Designing a minibinder for DNA polymerase III subunit psi

The target is DNA polymerase III subunit psi from Arsenophonus.

Target sequence: MIFSDQILSHMGITQWILRDSSVLQGEYLFSIPKSIQLVIISEEVIDLNNLLVRDILQAMIIDSLQVCCISSKKAFLLPKEIICPCWILGYPLSINSKKWIINTVSLRELFFNPELKRTLWMQICQHVYKI

Starting binder sequence: KSKKEIELVLNILEENKEELDKLIKKNPKDAFPSFYFGFKMIYGSKLLAEYVEKLVKEYIKELESQ

Modelled complex:
């Protein structure tokens, strides 16, 4: 670790830590901090200040400061089973979560399609509000 | 609020009545946030979301008075 956790937290940098001895030669797995309550996986960069993203996170009852965004290309570095919920945008991925997984189209496609946003809201109701 | 916007909100509530009833049955406190933020994310209008919240509160009061 180049910097202490305290310094990295003040810089707003989410630290990825090499996992335990199960990591094999030259391979690195991301360790998701316990403070993270949602992992967003997307081919496109997700701006957490985007109004639609903020509205969706509020519907999920998730603070944007507790979100980790990961590129779809780097998803292979994630644990095989993620302990928190995952929101996967665009191409579906074979990712496991102990909580729930929501798959949607890209953010752009969501923005222009109220029916797709309604489908997302129904999934949020099922997973977050457990109806 | 225009007449057209009110009709839109009422149609949305009618289309989602089953989900609303399930939320209220499970936990009435969850019904407000789910519909408020759901409507806000779907239509991007805080004013319409506040109107939806008002209607949901009135609906819950009506059910509790039965």
């Amino acid at each position: 670790m180049i910097f202490s956790d305290q310094i990295l937290s003040h810089m707003g940098i989410t630290q990825w830590i090499l996992r335990d001895s199960s990591v094999l030669q030259g391979e690195y797995l991301f360790s998701i901090p316990k403070s993270i309550q949602l992992v967003i996986i997307s081919e496109e960069v997700i701006d957490l200040n985007n109004l639609l993203v903020r509205d969706i996170l509020q519907a999920m009852i998730i603070d944007s400061l507790q979100v980790c965004c990961i590129s779809s290309k780097k998803a292979f570095l994630l644990p095989k089973e993620i302990i928190c919920p995952c929101w996967i945008l665009g191409y579906p991925l074979s990712i496991n979560s102990k909580k729930w997984i929501i798959n949607t189209v890209s953010l752009r496609e969501l923005f222009f399609n109220p029916e797709l946003k309604r489908t997302l809201w129904m999934q949020i109701c099922q997973h977050v509000y457990k109806i | 609020k225009s007449k057209k916007e009110i009709e839109l909100v009422l149609n949305i509530l009618e289309e989602n009545k089953e989900e609303l009833d399930k939320l209220i049955k499970k936990n009435p406190k969850d019904a407000f946030p789910s519909f408020y933020f759901g409507f806000k994310m779907i239509y991007g209008s805080k004013l319409l979301a506040e109107y939806v919240e008002k209607l949901v509160k009135e609906y819950i009061k009506e059910l509790e008075s039965q």

All structures and binding effects described here are inferred by computation, and none is measured.

Trial 1. Q: What follows from changing the binder's phenylalanine 37 to leucine, in helix 2? A: Predicted affinity is about the same, and the starting design remains the parent sequence. Leucine rests against the target's Gln58 and Ala59 as the ring does, so a smaller hydrophobic group seems able to match it. Elsewhere, helix 1 loses some contact with the target's tail, while binder Met41 gains packing against target Lys117.

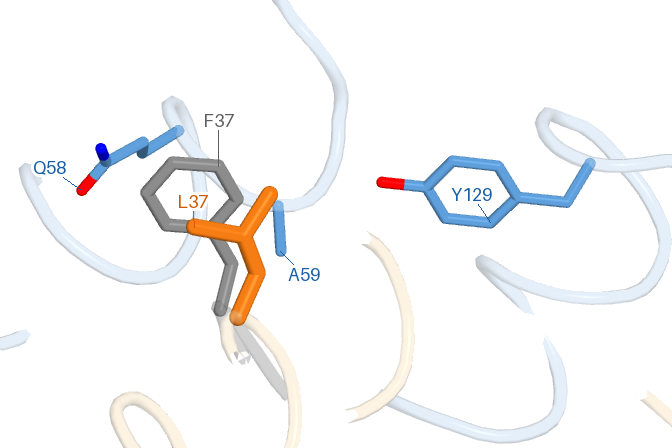
Phenylalanine 37 to leucine, with the old side chain gray, the new one orange, and target Gln58, Ala59 and Tyr129 blue. Throughout, dashed lines are the polar contacts of just the one model drawn; the text follows the consensus of the predictions, so the two can differ.

Trial 2. Q: And lysine 22 to leucine, in the binder's first helix? A: The modelled interface is neither better nor worse, so lysine stays. Lys22 lies against target Ile131, whereas leucine finds no lasting partner, suggesting that this contact contributes little.

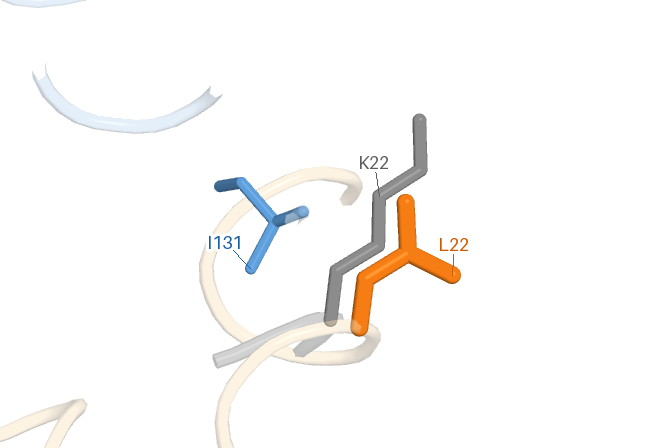
Lysine 22 to leucine, beside target Ile131.

Trial 3. Q: What happens when the binder takes both leucine 23 to phenylalanine and lysine 40 to isoleucine? A: Predicted affinity is far lower, and the pair is dropped. In the parent sequence, Leu23 touches target Tyr129 and Ile131, and Lys40 forms a salt bridge with target Asp55. The variant cannot be placed reliably on the target. Losing the charge pair is a plausible cause, though the two effects are not separated.

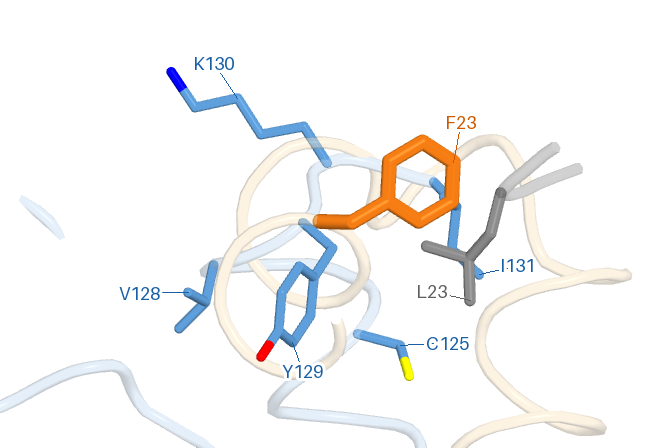
Leucine 23 to phenylalanine, overlaid on the parent's pose, with target Cys125, Val128, Tyr129, Lys130 and Ile131.

Trial 4. Q: How does the binder respond to glutamate 15 to aspartate, in helix 1? A: Predicted binding is essentially unchanged, and the parent sequence stands. The shorter side chain keeps its charge, but a backbone hydrogen bond with target Arg118 disappears, apparently at little cost.

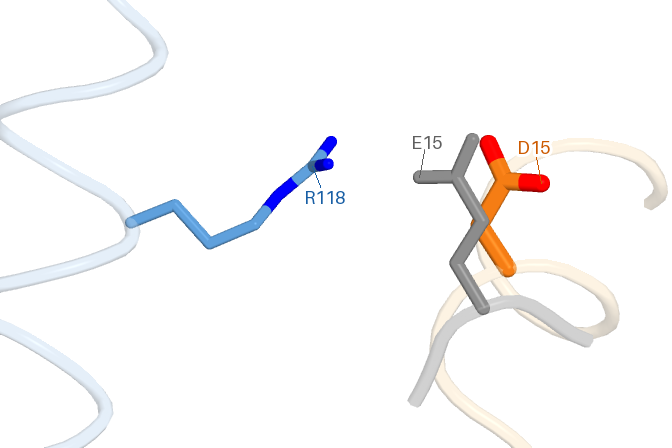
Glutamate 15 to aspartate, near target Arg118.

Trial 5. Q: What about phenylalanine 37 to tryptophan with isoleucine 42 to aspartate, both in the binder's second helix? A: This is expected to be a much weaker binder, and it is set aside. Ile42 normally nestles against the target's Lys117, Arg118 and Trp121. No dependable bound arrangement emerges for the variant. A carboxylate may be a poor substitute where a hydrophobic group covers a ring and the carbon stems of two basic residues, although this trial does not isolate it.

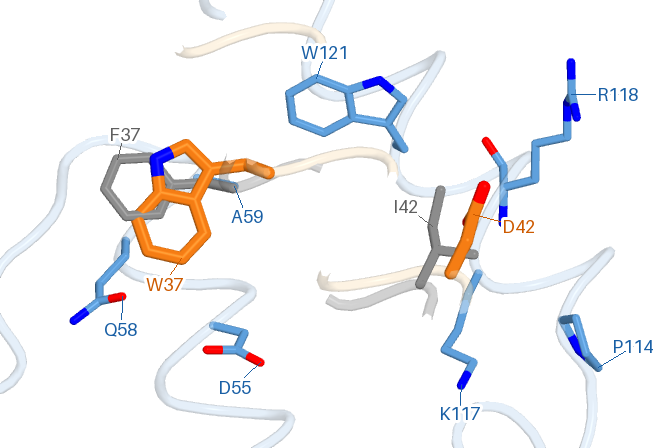
Isoleucine 42 to aspartate and phenylalanine 37 to tryptophan, with target Asp55, Gln58, Ala59, Lys117, Arg118 and Trp121.

Trial 6. Q: What does leucine 23 to tryptophan do in the binder's first helix? A: Predicted affinity holds level, and leucine is retained. The large ring keeps target Ile131 and trades Tyr129 for Met122 and Cys125. Binder Asn16, Lys22 and Lys26 lose packing contacts, which may offset any gain.

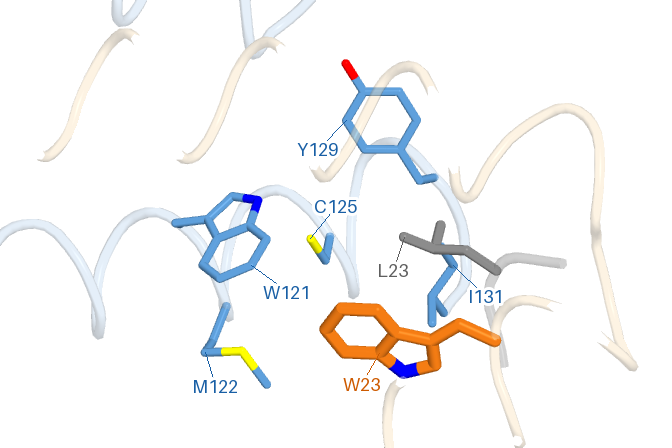
Leucine 23 to tryptophan, among target Trp121, Met122, Cys125, Tyr129 and Ile131.

Trial 7. Q: How does the binder fare with lysine 40 to histidine, in helix 2? A: The replacement is predicted to weaken binding and is not kept. Histidine is shorter and mostly uncharged at neutral pH, so it probably cannot reproduce the salt bridge to target Asp55. Its actual contacts are too uncertain to describe.

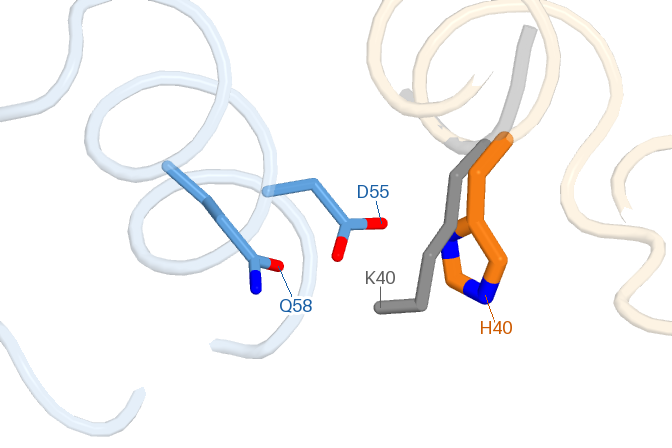
Lysine 40 to histidine, beside target Asp55 and Gln58.

Trial 8. Q: Suppose the binder's second helix takes glycine 38 to isoleucine and isoleucine 42 to alanine? A: The modelled interface deteriorates sharply, and neither is carried forward. Gly38 only grazes target Trp121, which Ile42 helps to cover. Added bulk at 38 might crowd that ring, while alanine at 42 might leave it exposed. Without a trustworthy model of the complex, both remain conjecture.

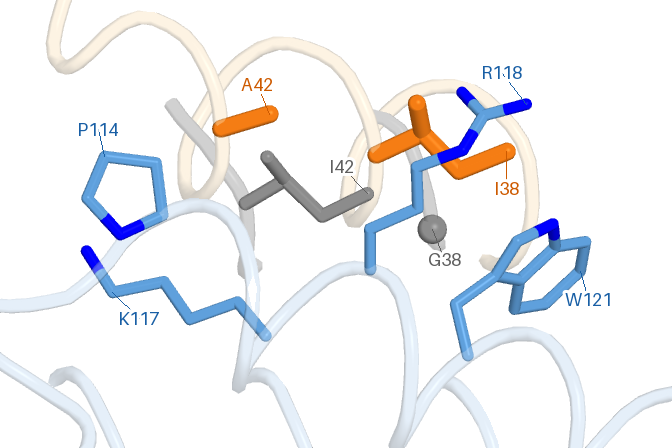
Isoleucine 42 to alanine and glycine 38 to isoleucine, with target Pro114, Lys117, Arg118 and Trp121.

Trial 9. Q: In the same helix, what comes of serine 34 to alanine with methionine 41 to tyrosine? A: Predicted affinity is much lower, so the parent sequence stays. Binder Ser34 meets target Trp121 and Tyr129, while binder Met41 reaches among target Asp55, Ile56, Leu120, Trp121 and Ile124. A rigid tyrosine may not fit where flexible methionine does, but the variant's placement is unresolved and either replacement could contribute.

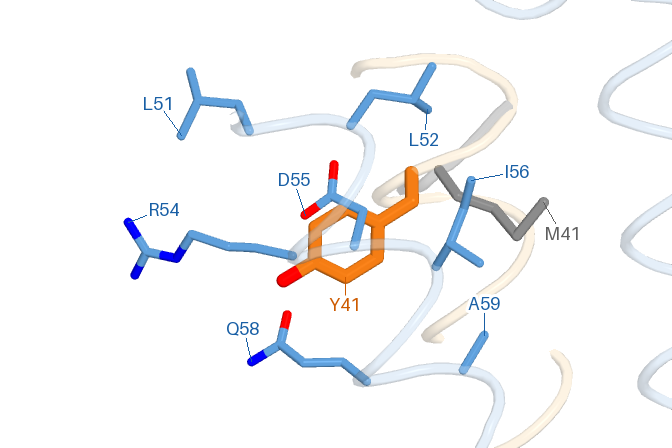
Methionine 41 to tyrosine, overlaid on the parent's pose, with target residues including Leu52, Asp55, Ile56 and Ala59.

Trial 10. Q: Back in binder helix 1, what of asparagine 16 to glutamate with glutamate 19 to aspartate? A: A weaker binder is expected, and the pair is discarded. Asn16 hydrogen-bonds to target Arg118 and touches Trp121, while Glu19 lies against target Met122 and Ile131. Disturbing either set could matter, but the variant yields no reliable contacts to compare.

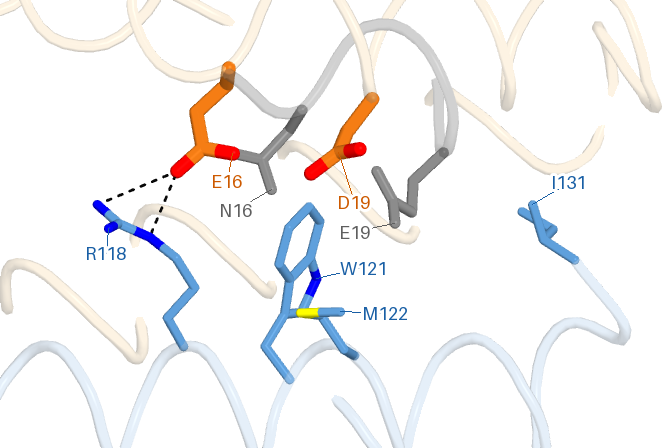
Asparagine 16 to glutamate and glutamate 19 to aspartate, with target Arg118, Trp121, Met122 and Ile131.

Trial 11. Q: What does the binder's glutamate 19 to aspartate do alone? A: Predicted affinity hardly moves, and glutamate stays. Asp19 keeps target Met122 but no longer reaches Ile131. This tolerance points to the replacement at 16, alone or in combination, as the likely trouble in trial 10.

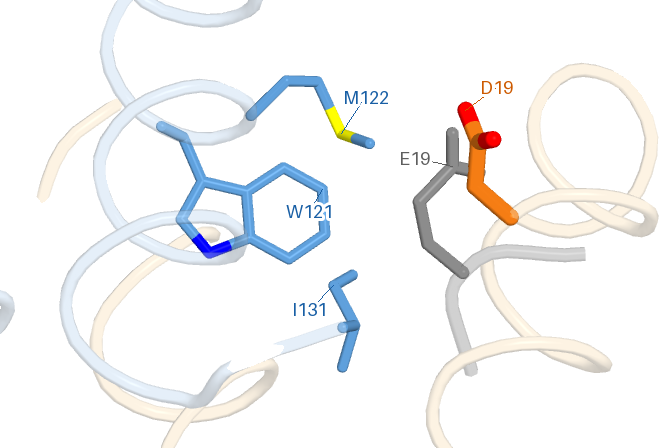
Glutamate 19 to aspartate, near target Trp121, Met122 and Ile131.

Trial 12. Q: And lysine 26 to glutamine, further along that binder helix? A: Binding is predicted to be much the same, leaving the parent sequence in place. Lysine leans on target Lys130, whereas glutamine only brushes Lys130 and Ile131, so close packing here appears optional.

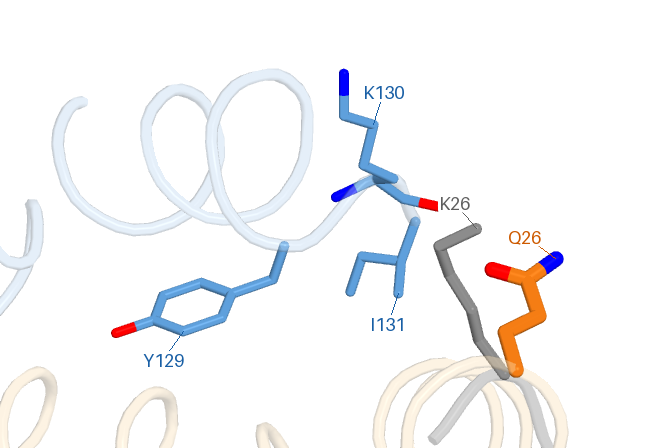
Lysine 26 to glutamine, beside target Tyr129, Lys130 and Ile131.

Trial 13. Q: What results from phenylalanine 35 to isoleucine with methionine 41 to asparagine, in binder helix 2? A: The modelled interface deteriorates, and both are rejected. Each original residue contacts target Trp121. A short, polar asparagine seems ill suited to methionine's largely hydrophobic site, but losing the ring at 35 may also count, and the variant's binding geometry is uncertain.

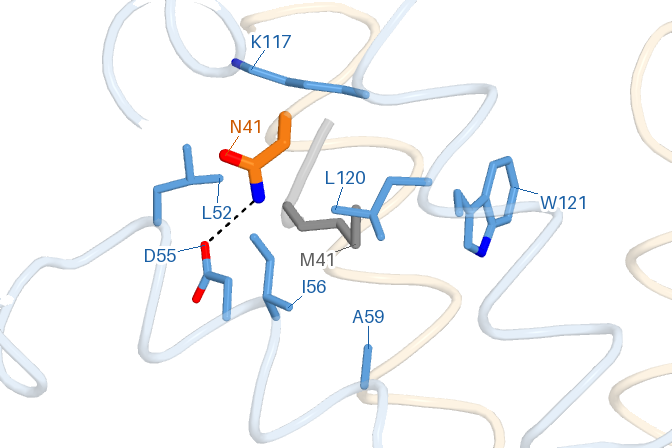
Methionine 41 to asparagine, with target residues including Asp55, Ile56, Lys117, Leu120 and Trp121.

Trial 14. Q: What results from proline 33 to histidine with phenylalanine 37 to tryptophan, also in binder helix 2? A: The modelled interface improves greatly, and this variant becomes the parent sequence. Pro33 scarcely reaches target Tyr129, but His33 hydrogen-bonds to the backbone of target Gln58 and rests against Ile61. Trp37 keeps target Gln58 and Ala59 and extends to Asp55. Elsewhere, binder Glu15 gains a salt bridge to target Arg118, and binder Phe39 and Ile42 pick up target Trp121 and Pro114, respectively. A new hydrogen-bond donor and a broader ring plausibly secure this edge of the site, though neither can be credited alone. The result also strengthens the suspicion against Asp42 in trial 5.

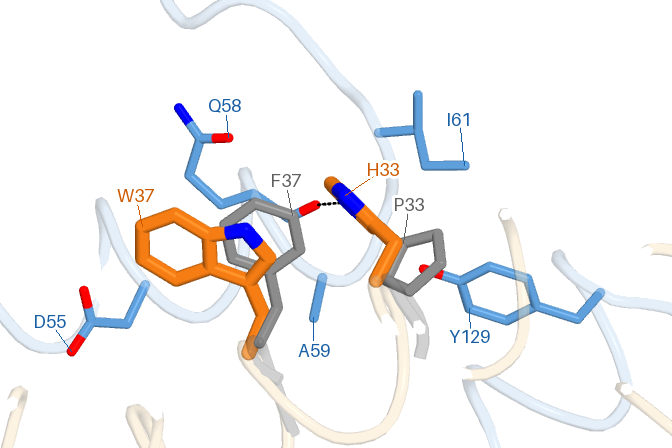
Phenylalanine 37 to tryptophan and proline 33 to histidine, with target Asp55, Gln58, Ala59, Ile61 and Tyr129.

Trial 15. Q: How does this binder take glutamate 19 to aspartate with serine 34 to lysine? A: Predicted affinity is about level, and neither is adopted. Asp19 keeps target Ile131 but loses Met122. Lys34 gives up serine's side-chain hydrogen bond to target Trp121, retains the backbone one, and lies along Trp121, Cys125 and Tyr129. Gains and losses may balance.

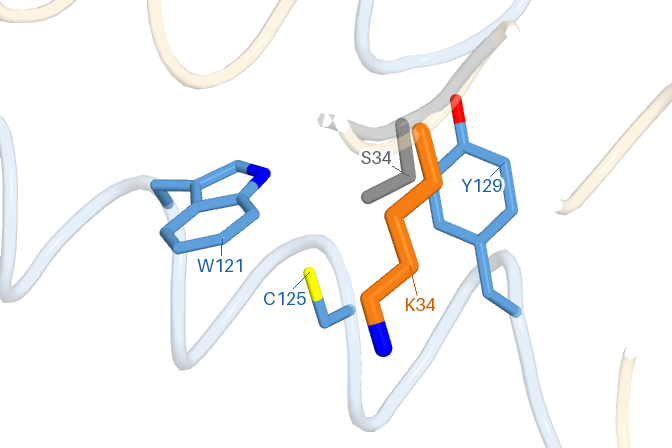
Serine 34 to lysine, against target Trp121, Cys125 and Tyr129.

Trial 16. Q: What about leucine 48 to glutamine, in the binder's third helix? A: The replacement is predicted to weaken binding greatly, so leucine stays. Neither residue makes sustained contact with the target, and the interface contacts do not explain the loss. A polar side chain here may disturb the packing among the binder's own helices.

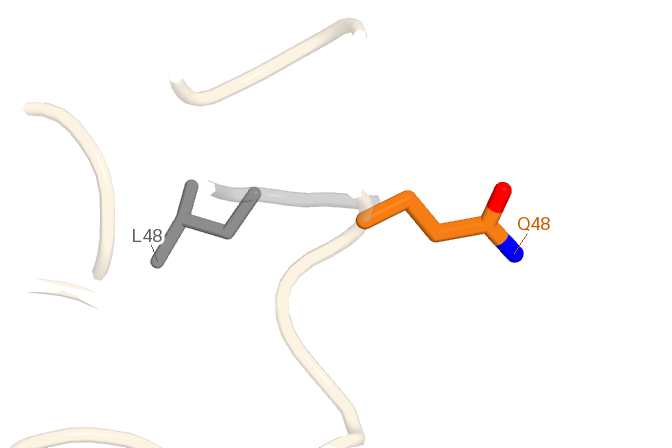
Leucine 48 to glutamine, with no target residue near enough to draw.

Trial 17. Q: Suppose binder helix 2 takes serine 34 to alanine and tryptophan 37 to serine? A: Predicted affinity is lower, and the parent sequence is retained. Ala34 keeps the backbone hydrogen bond with target Trp121 but lacks the side-chain one. Ser37 touches only target Ala59, leaving Asp55 and Gln58. Since trial 15 tolerates losing the hydroxyl at 34, the missing ring is the likelier cause, though it is not isolated.

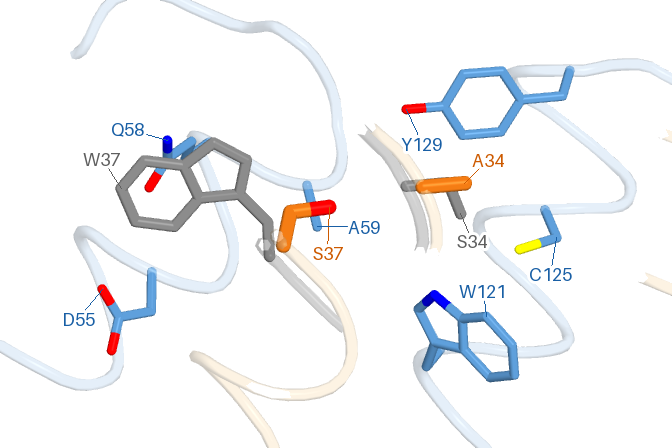
Serine 34 to alanine and tryptophan 37 to serine, with target Asp55, Gln58, Ala59, Trp121, Cys125 and Tyr129.

Trial 18. Q: What follows from isoleucine 12 to phenylalanine, in binder helix 1? A: This is expected to be a stronger binder, and it becomes the parent sequence. Ile12 only skims target Arg118, whereas Phe12 settles against target Trp121. Binder Asn16 regains contact with that tryptophan as binder Phe39 loses it. Packing between the two aromatic side chains plausibly supplies the gain.

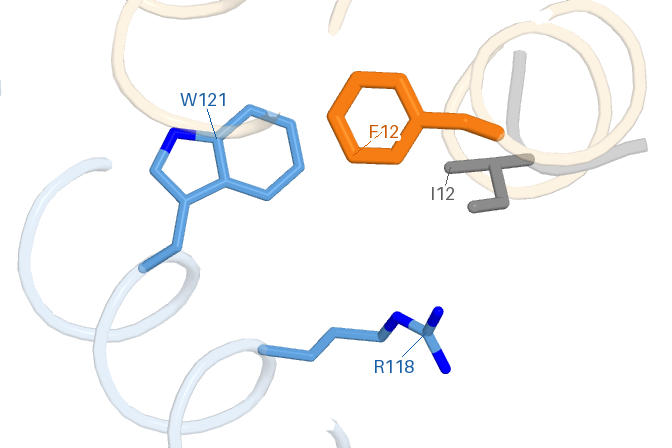
Isoleucine 12 to phenylalanine, beside target Arg118 and Trp121.

The best design overall carries isoleucine 12 to phenylalanine, proline 33 to histidine and phenylalanine 37 to tryptophan. Its interface is modelled with confidence, and its predicted affinity is far higher than that of the starting design.

Final binder sequence: KSKKEIELVLNFLEENKEELDKLIKKNPKDAFHSFYWGFKMIYGSKLLAEYVEKLVKEYIKELESQ

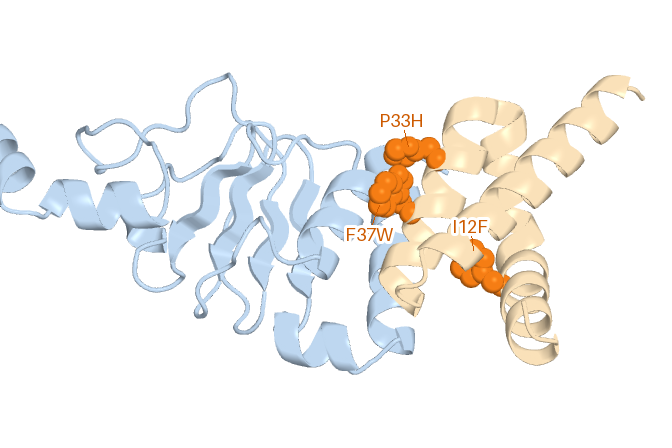
The whole final complex, with the target pale blue, the binder pale orange, and side chains that differ from the start as orange spheres.

What, then, does this target want? The predictions favor a binder that surrounds target Trp121 with hydrophobic side chains: aromatic Phe12 and Phe35, flexible Met41 and branched Ile42. At the target's Asp55 to Ile61 stretch, they favor a hydrogen-bonding histidine at binder position 33 together with a broad tryptophan at 37, and a positively charged lysine at 40 to pair with Asp55.

Binder positions 15, 19, 22, 23 and 26 tolerate the replacements tried singly, without predicted gain. The predictions argue against removing the charge at 40 or making Leu48 polar, even though the latter lies away from the target. Less directly, because the evidence comes from paired replacements, they also discourage glutamate at 16, a small polar residue at 37, bulk at 38, tyrosine or asparagine at 41, and a small or acidic residue at 42.